# Nanobody design review: a Rieske domain-containing protein

The target is a Rieske domain-containing protein: MSKLVKVVAHTKDLTPGKATAVEVEGHRIAVFNVDGTFYAIDDTCPHAGGPLSEGQVKDCKVTCPWHEADFDLKTGDVLSPPAFEGVKSYRVVIEGNDVKVELKSE

The starting nanobody, numbered sequentially along its chain: EVQLVESGGRLVRTGGSLRLSCAASGSTISSYNAGWFRQAPGKEREVVALILVVKGQIWHADFVKGRFTISRDNAKNTVYLQMNSLKPEDTAVYYCAAILPSGRGPYWGQGTQVTVSS

Backbone model:
């Protein structure tokens, strides 16, 4: 009973191929619509802080726009240098027009 | 959890060579992304070289390309940094770091001092 679910986007605004970043509960989260499937990861690239929401997406991977480190959108895993740590991924729940993420309580 | 102990830092002359070692314990280092970082006095810590789990990808920062080489010996559970053609600007504390591919907040060693004299 300690899971927190918050709306981070609306499906009418976050259309296929689009991404956005939002601050919610102290987390800066990037949300991606990849062909109708939504993914959510931390927005801040762990290498130098680049915004992953502004990165290129291909094959369910995002490339940080600053130094081109790649991350798996499904898991948050780092896939290429110069990053060496991954980002947190969030479970996405769609309810009507709402795109929601599950946040874990501390 | 993995523990990391660096060794091999010392004083060397410009143009010299040195190999740093990062011995891992508590876990198998090949399951972690690993790297070498350095921090000079008054400067921020900077990444020097990485070896990633995915495809064993190796990366070196531009300021060390052609001079430094990261490697890993899985049988010894150890990551190395071979440092050639050393310059005074390479003077720093060198740190080994390791993290699982999806993790946040790496494990750090204590650091080993490298000093390059003219």
């Amino acid at each position: 009973m300690s899971k927190l679910v918050k709306v981070v986007a609306h499906t009418k605004d976050l259309t296929p191929g689009k991404a956005t970043a939002v601050e919610v509960e102290g987390h800066r989260i990037a949300v991606f619509n990849v062909d109708g499937t939504f993914y959510a990861i931390d927005d801040t690239c762990p290498h130098a802080g680049g915004p992953l929401s502004e990165g290129q997406v291909k094959d369910c991977k995002v490339t940080c726009p600053w130094h081109e480190a790649d991350f798996d959108l499904k898991t948050g895993d780092v896939l290429s240098p110069p990053a060496f740590e991954g980002v947190k991924s969030y479970r996405v729940v769609i309810e009507g027009n709402d795109v929601k993420v599950e946040l874990k309580s501390e | 959890e993995v523990q990391l102990v660096e060794s091999g830092g010392r004083l060397v002359r410009t143009g010299g060579s040195l190999r740093l070692s990062c011995a891992a314990s508590g876990s198998t280092i090949s399951s972690y992304n690993a790297g070498w970082f350095r921090q000079a006095p008054g400067k921020e810590r900077e990444v020097v070289a990485l070896i990633l789990v995915v495809k064993g990808q190796i990366w070196h920062a531009d300021f060390v390309k052609g001079r430094f080489t990261i490697s890993r010996d899985n049988a010894k559970n150890t990551v190395y940094l071979q440092m050639n053609s050393l310059k005074p600007e390479d003077t720093a504390v060198y740190y080994c770091a390791a993290i699982l591919p999806s993790g946040r907040g790496p494990y750090w060693g204590q650091g080993t001092q490298v000093t390059v004299s003219s």

Every structure and outcome here is predicted, and none rests on a binding measurement.

## The loops around target L79 to E85

N33I, in the binder's CDR1, is expected to hurt relative to the starting design, which is the initial reference. N33 lies against target F84 and hydrogen-bonds to its backbone. An isoleucine side chain cannot make that bond, which may be why the mutant has no reliable binding pose.

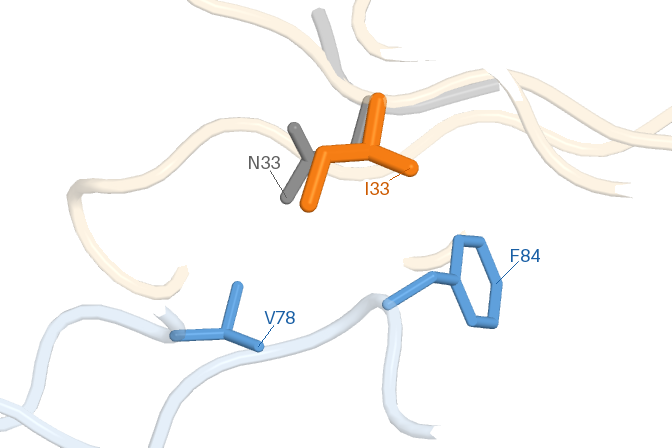
N33I overlaid on the reference pose near target V78 and F84, with the old side chain gray, the new one orange and target residues blue. Dashes in these pictures mark polar contacts in a single prediction; the text counts only contacts that most of the models share.

R104D+P106R, in CDR3, is expected to make little difference, so the reference stays. Binder position 106 trades packing against target F84 for a salt bridge to target E85, while position 104 has little contact either way. Binder P101 and S102 gain contacts, but N33 and A97 stop packing against target F84, so gains and losses may cancel.

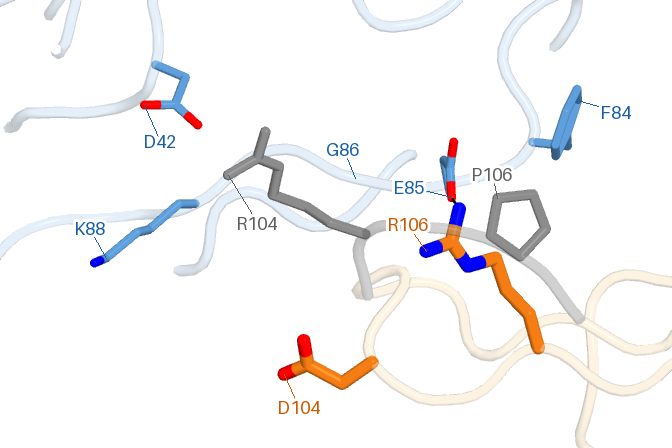
R104D+P106R with target D42, F84, E85, G86 and K88.

A97W is expected to hurt badly. The small CDR3 alanine sits directly against target F84, and with tryptophan there the complex cannot be modelled with confidence. The large indole probably takes space that the target's ring needs.

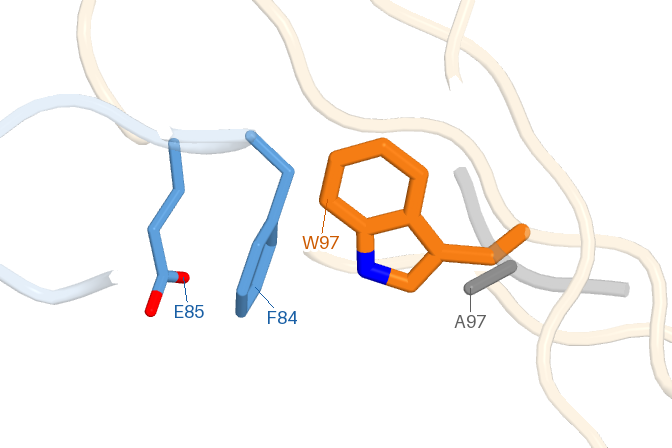
A97W beside target F84 and E85.

The pair L52D+I99L is also expected to hurt a great deal. In the reference, L52 of CDR2 covers target S80 and P81, and I99 of CDR3 meets target F84 and E85. The mutant's placement is uncertain. Burying a carboxylate against proline could be costly, but the effects of the two substitutions cannot be separated.

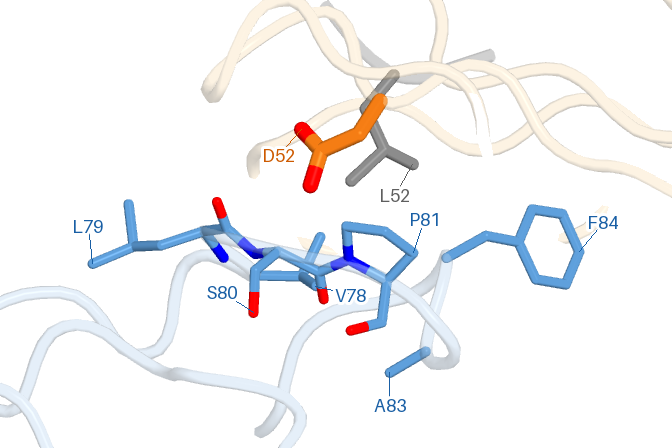
L52D overlaid on the reference pose, among target residues including S80, P81 and F84.

Made alone, L52S is expected to hurt severely. No dependable pose remains once serine replaces the leucine lying over target S80 and P81. Serine is small, polar and uncharged, which suggests that losing leucine's fitted nonpolar surface is damaging even without an added charge.

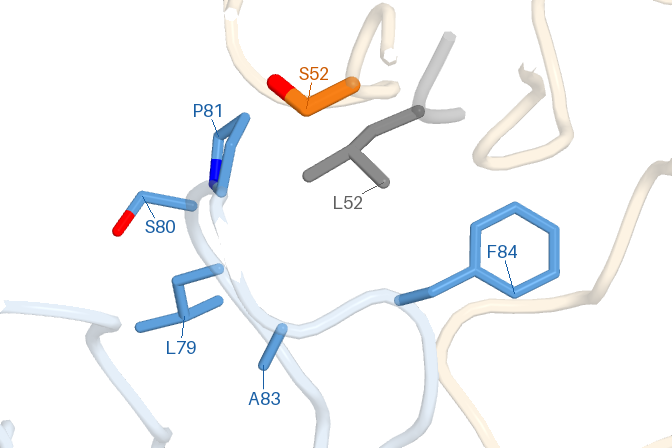
L52S with target L79, S80, P81, A83 and F84.

V54W, further along CDR2, is expected to hurt sharply. Valine makes a compact hydrophobic contact with target L79, whereas the tryptophan mutant finds no convincing pose. Both side chains are hydrophobic, so size or shape is the likelier problem.

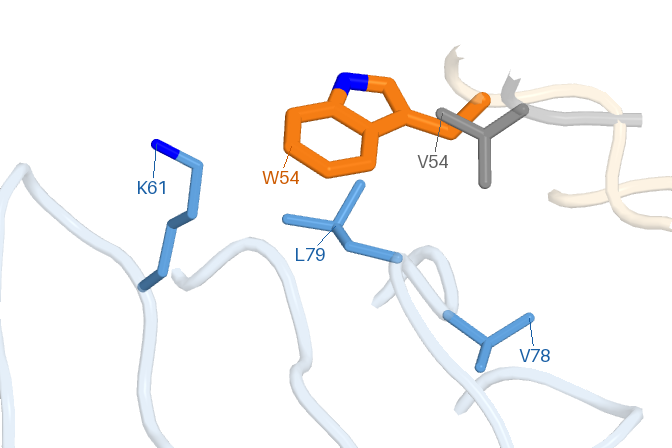
V54W near target K61, V78 and L79.

I99K is expected to help, and this mutant becomes the reference. Lysine keeps the packing against target F84 and E85, presumably through its methylene chain, and binder P106 now reaches E85 too. A positive charge near glutamate might contribute, but no salt bridge appears, so the contacts do not establish a need for charge.

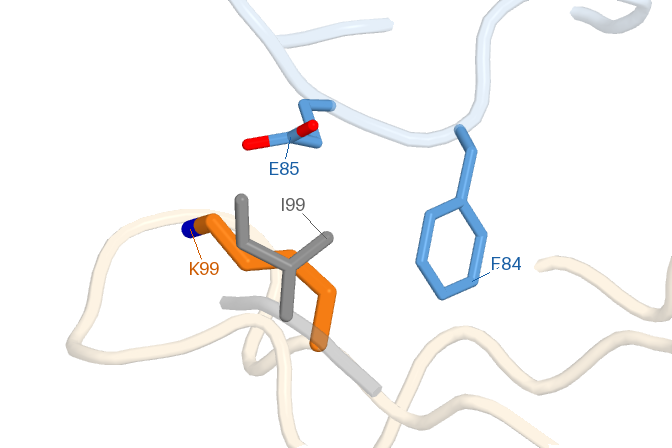
I99K beside target F84 and E85.

On this background, N33M is expected to hurt greatly. Methionine is flexible and unbranched, yet like isoleucine it leaves the binder without a trustworthy pose. Neither can reproduce asparagine's hydrogen bond to the backbone of target F84, which points to a need for that short polar side chain.

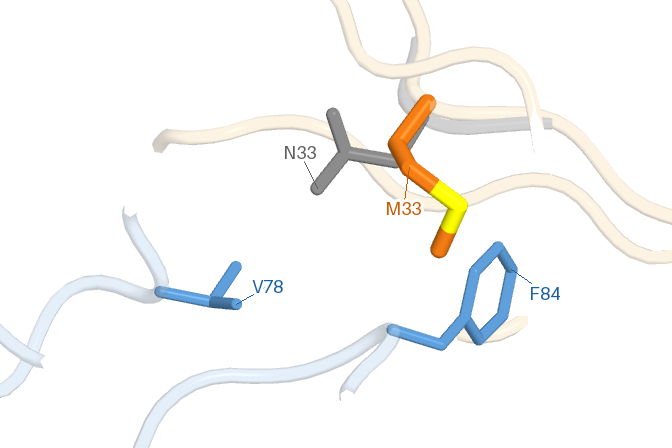
N33M overlaid on the reference pose, with target V78 and F84.

## The surface facing target P81 to F84

L50F+G56D, both in CDR2, is expected to help, and both substitutions enter the reference. Binder F50 keeps leucine's contacts with target P81, P82 and F84 and adds A83, while binder L52 extends to target V78 and F84. Aromatic faces generally sit well against proline rings. Position 56 has no consistent target contact before or after, though this mutant alone cannot divide the credit.

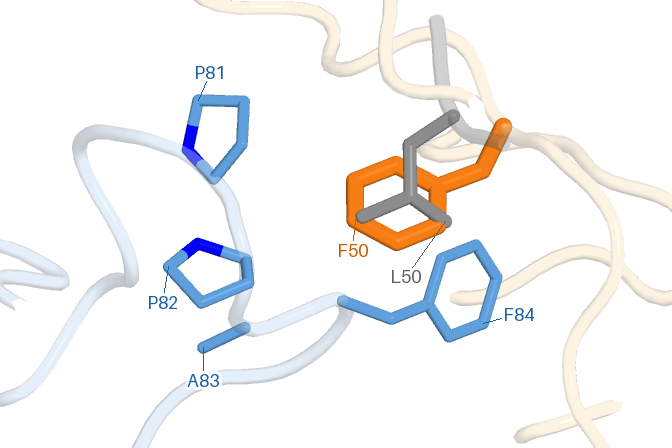
L50F with target P81, P82, A83 and F84.

A34F, in CDR1, is expected to hurt. Alanine and phenylalanine alike only graze target F84, so the contacts do not explain the loss.

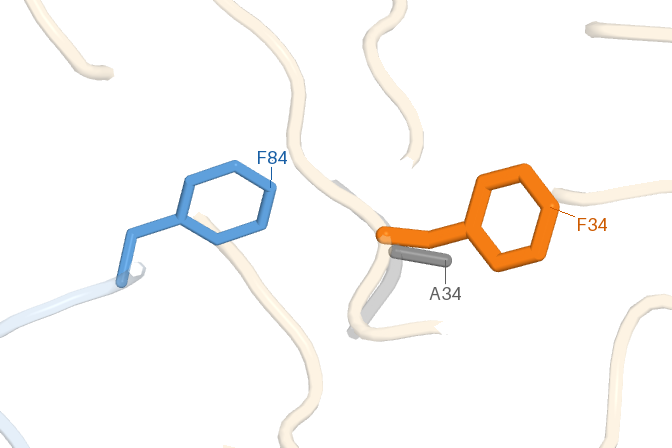
A34F and target F84.

At the next position, G35R is expected to hurt considerably. The binder's glycine lies at the edge of contact with target F84, and the arginine mutant cannot be placed reliably. The absence of a side chain here may leave room for the target's ring, room that a long, charged residue would fill.

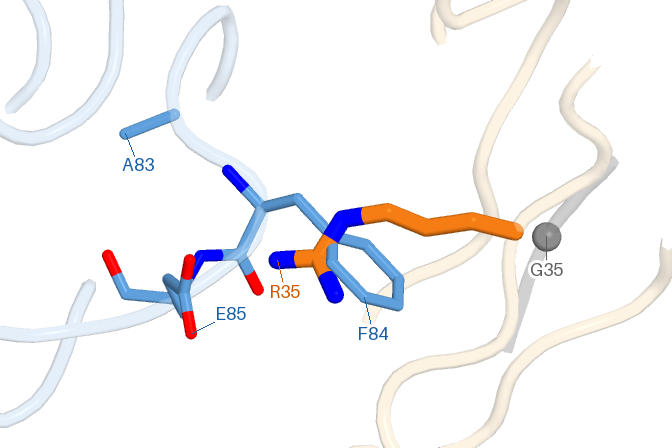
G35R overlaid on the reference pose, with target A83, F84 and E85.

L52F is expected to hurt badly as well. Binder L52 by now touches target V78, S80, P81 and F84, and phenylalanine leaves the pose in doubt. Taken with the serine result, this suggests a site that needs leucine's particular size and shape as well as its hydrophobicity.

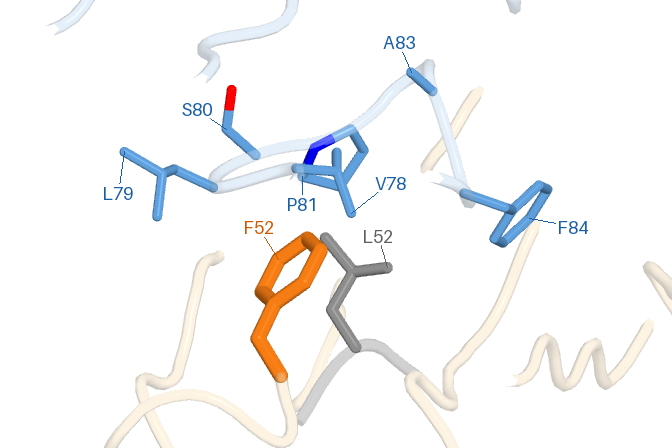
L52F among target residues including V78, S80, P81 and F84.

## CDR3 and the surroundings of target F84

K99V is expected to help and is carried forward. Valine still rests against target F84 and E85. Further along CDR3, P101 gains packing with target D77 and backbone hydrogen bonding involving target V78 and G86, although binder L52 loses touch with F84. The shorter side chain may let the loop settle closer to the target, and lysine's charge appears dispensable.

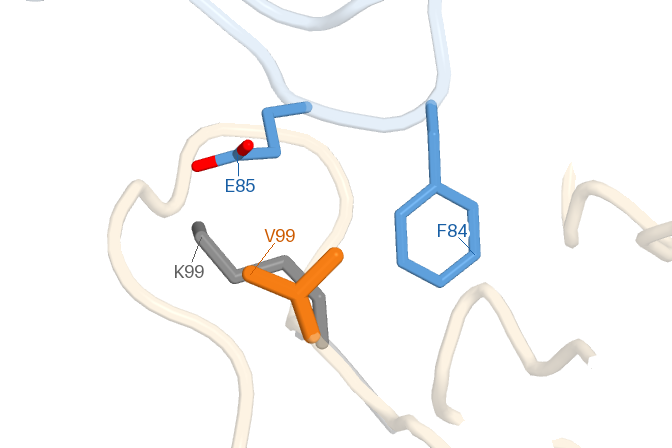
K99V beside target F84 and E85.

A34Y is expected to help, giving a new reference. The tyrosine itself makes only marginal contact with target F84, but binder L52 regains its packing there, so the effect may be indirect. The contacts do not explain why tyrosine and phenylalanine fare differently. The hydroxyl could matter, as could the intervening change at binder position 99.

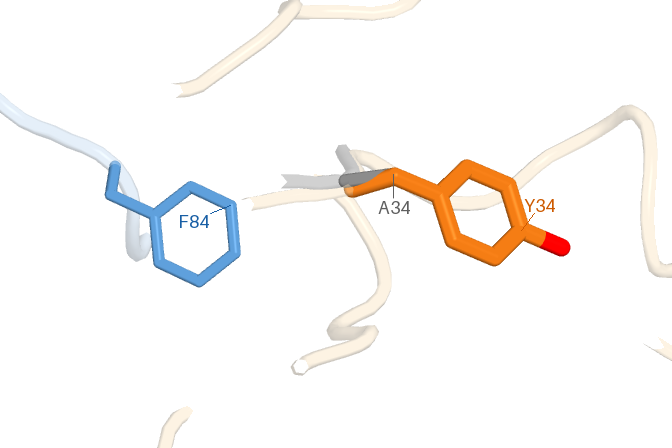
A34Y and target F84.

I58L is expected to be neutral and is not kept. Either isomer at this CDR2 position merely brushes target P81, so moving the side chain's branch probably changes little at the interface.

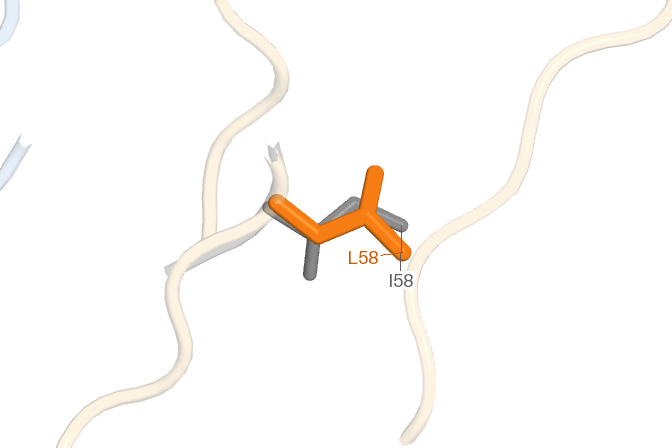
I58L, with no target residue near enough to be drawn.

Together, F50L+V99A is expected to hurt. Leucine retains target P82 and F84 but gives up P81 and A83, while A99 still meets target F84 and E85. Binder L52 also loses target V78, and two CDR3 hydrogen bonds disappear, from S102 to target D77 and from G103 to target G86. Both side chains shrink, and either could contribute.

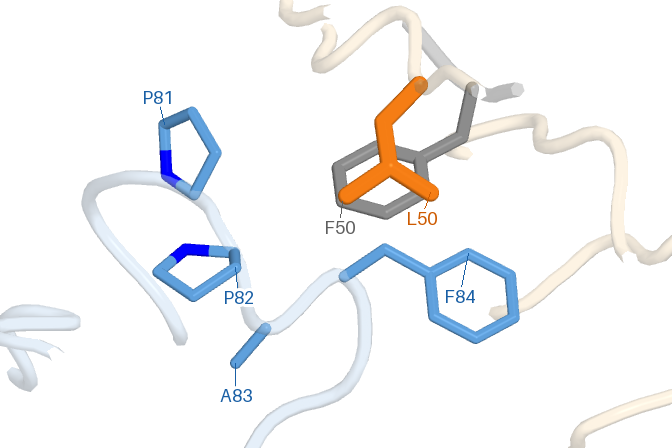
F50L from the double mutant, with target P81, P82, A83 and F84.

F50L by itself is expected to hurt too. The same contacts with target P81 and A83 go, binder L52 loses target V78 and F84, and binder S102 loses its bond to target D77. A new contact between binder R104 and target V87 apparently does not compensate. Because D56 stays in place, this reversal isolates a benefit of phenylalanine, probably its broader coverage of the target loop.

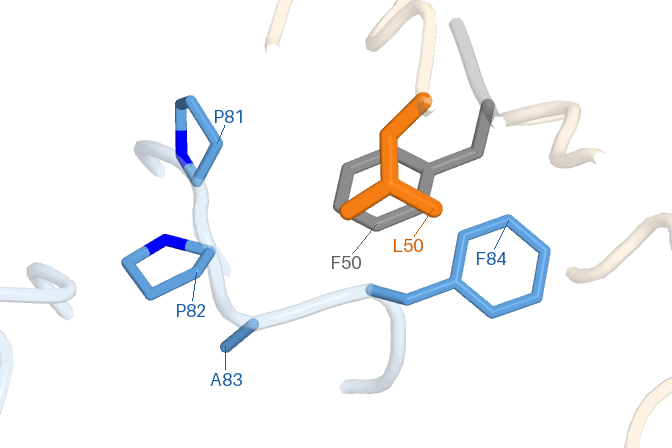
F50L as a single substitution, with target P81, P82, A83 and F84.

G35T+G103A is expected to hurt severely. In the reference, G35 lies just off target F84, and G103 in CDR3 pairs its backbone with that of target G86. The mutant has no credible pose. Threonine might crowd the ring, as suggested for arginine, or alanine might restrict the loop's backbone angles, but neither substitution is tested alone.

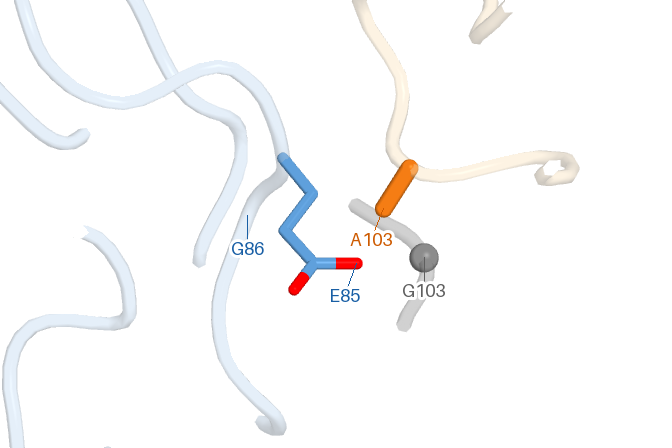
G103A near target E85 and G86.

A97I is expected to hurt. Isoleucine still contacts target F84, but CDR3 loses the hydrogen bonds from G103 to target G86 and from G105 to target E85, along with the packing of P106 against F84. As with tryptophan, extra bulk seems poorly tolerated, here perhaps because it pushes the loop away.

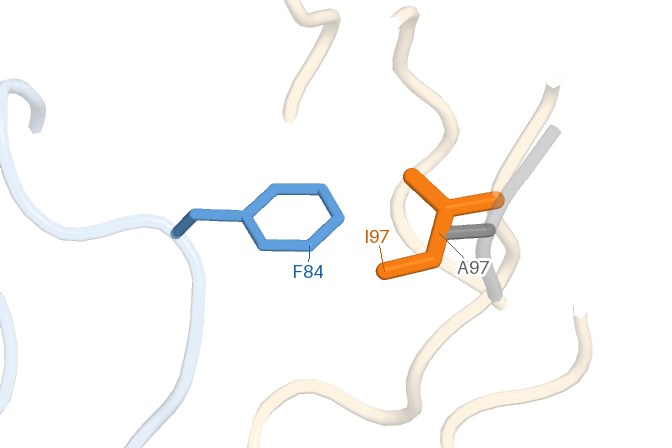
A97I beside target F84.

## The interface as a whole

The best design overall is A34Y+L50F+G56D+I99V. Together these substitutions are expected to help greatly relative to the start, and the interface is modelled with confidence.

Its sequence: EVQLVESGGRLVRTGGSLRLSCAASGSTISSYNYGWFRQAPGKEREVVAFILVVKDQIWHADFVKGRFTISRDNAKNTVYLQMNSLKPEDTAVYYCAAVLPSGRGPYWGQGTQVTVSS

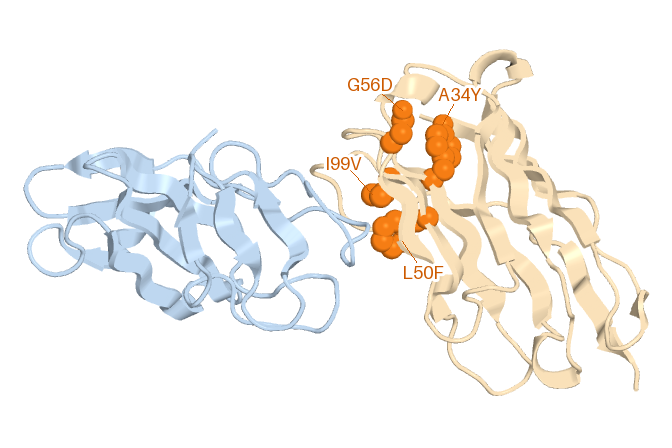
The whole final complex, with the target pale blue, the binder pale orange and the side chains that differ from the start as orange spheres.

The predictions favor a binder that surrounds target F84 without crowding it. Binder N33 supplies a short polar side chain that bonds to its backbone, while framework F37 joins F50, L52, A97, V99 and P106 in nonpolar packing around it. Alanine is favored at 97 and compact valine at 99. Tyrosine is favored at 34, for reasons the contacts leave open.

Along target V78 to A83, the models favor an aromatic ring at binder position 50, which shares the two prolines with W59, and the aliphatic side chains L52 and V54. Binder Q57 adds a hydrogen bond to the backbone of target L79. D56 is carried along with no separate evidence of benefit.

In CDR3, the favored arrangement uses the backbone of P101, S102, G103 and G105 to hydrogen-bond with target D77, V78, E85 and G86, and R104 forms a salt bridge with E85.

The predictions argue against hydrophobic replacements for binder N33, a return to leucine at 50, polar or aromatic residues at 52, and added bulk at 35, 54 or 97.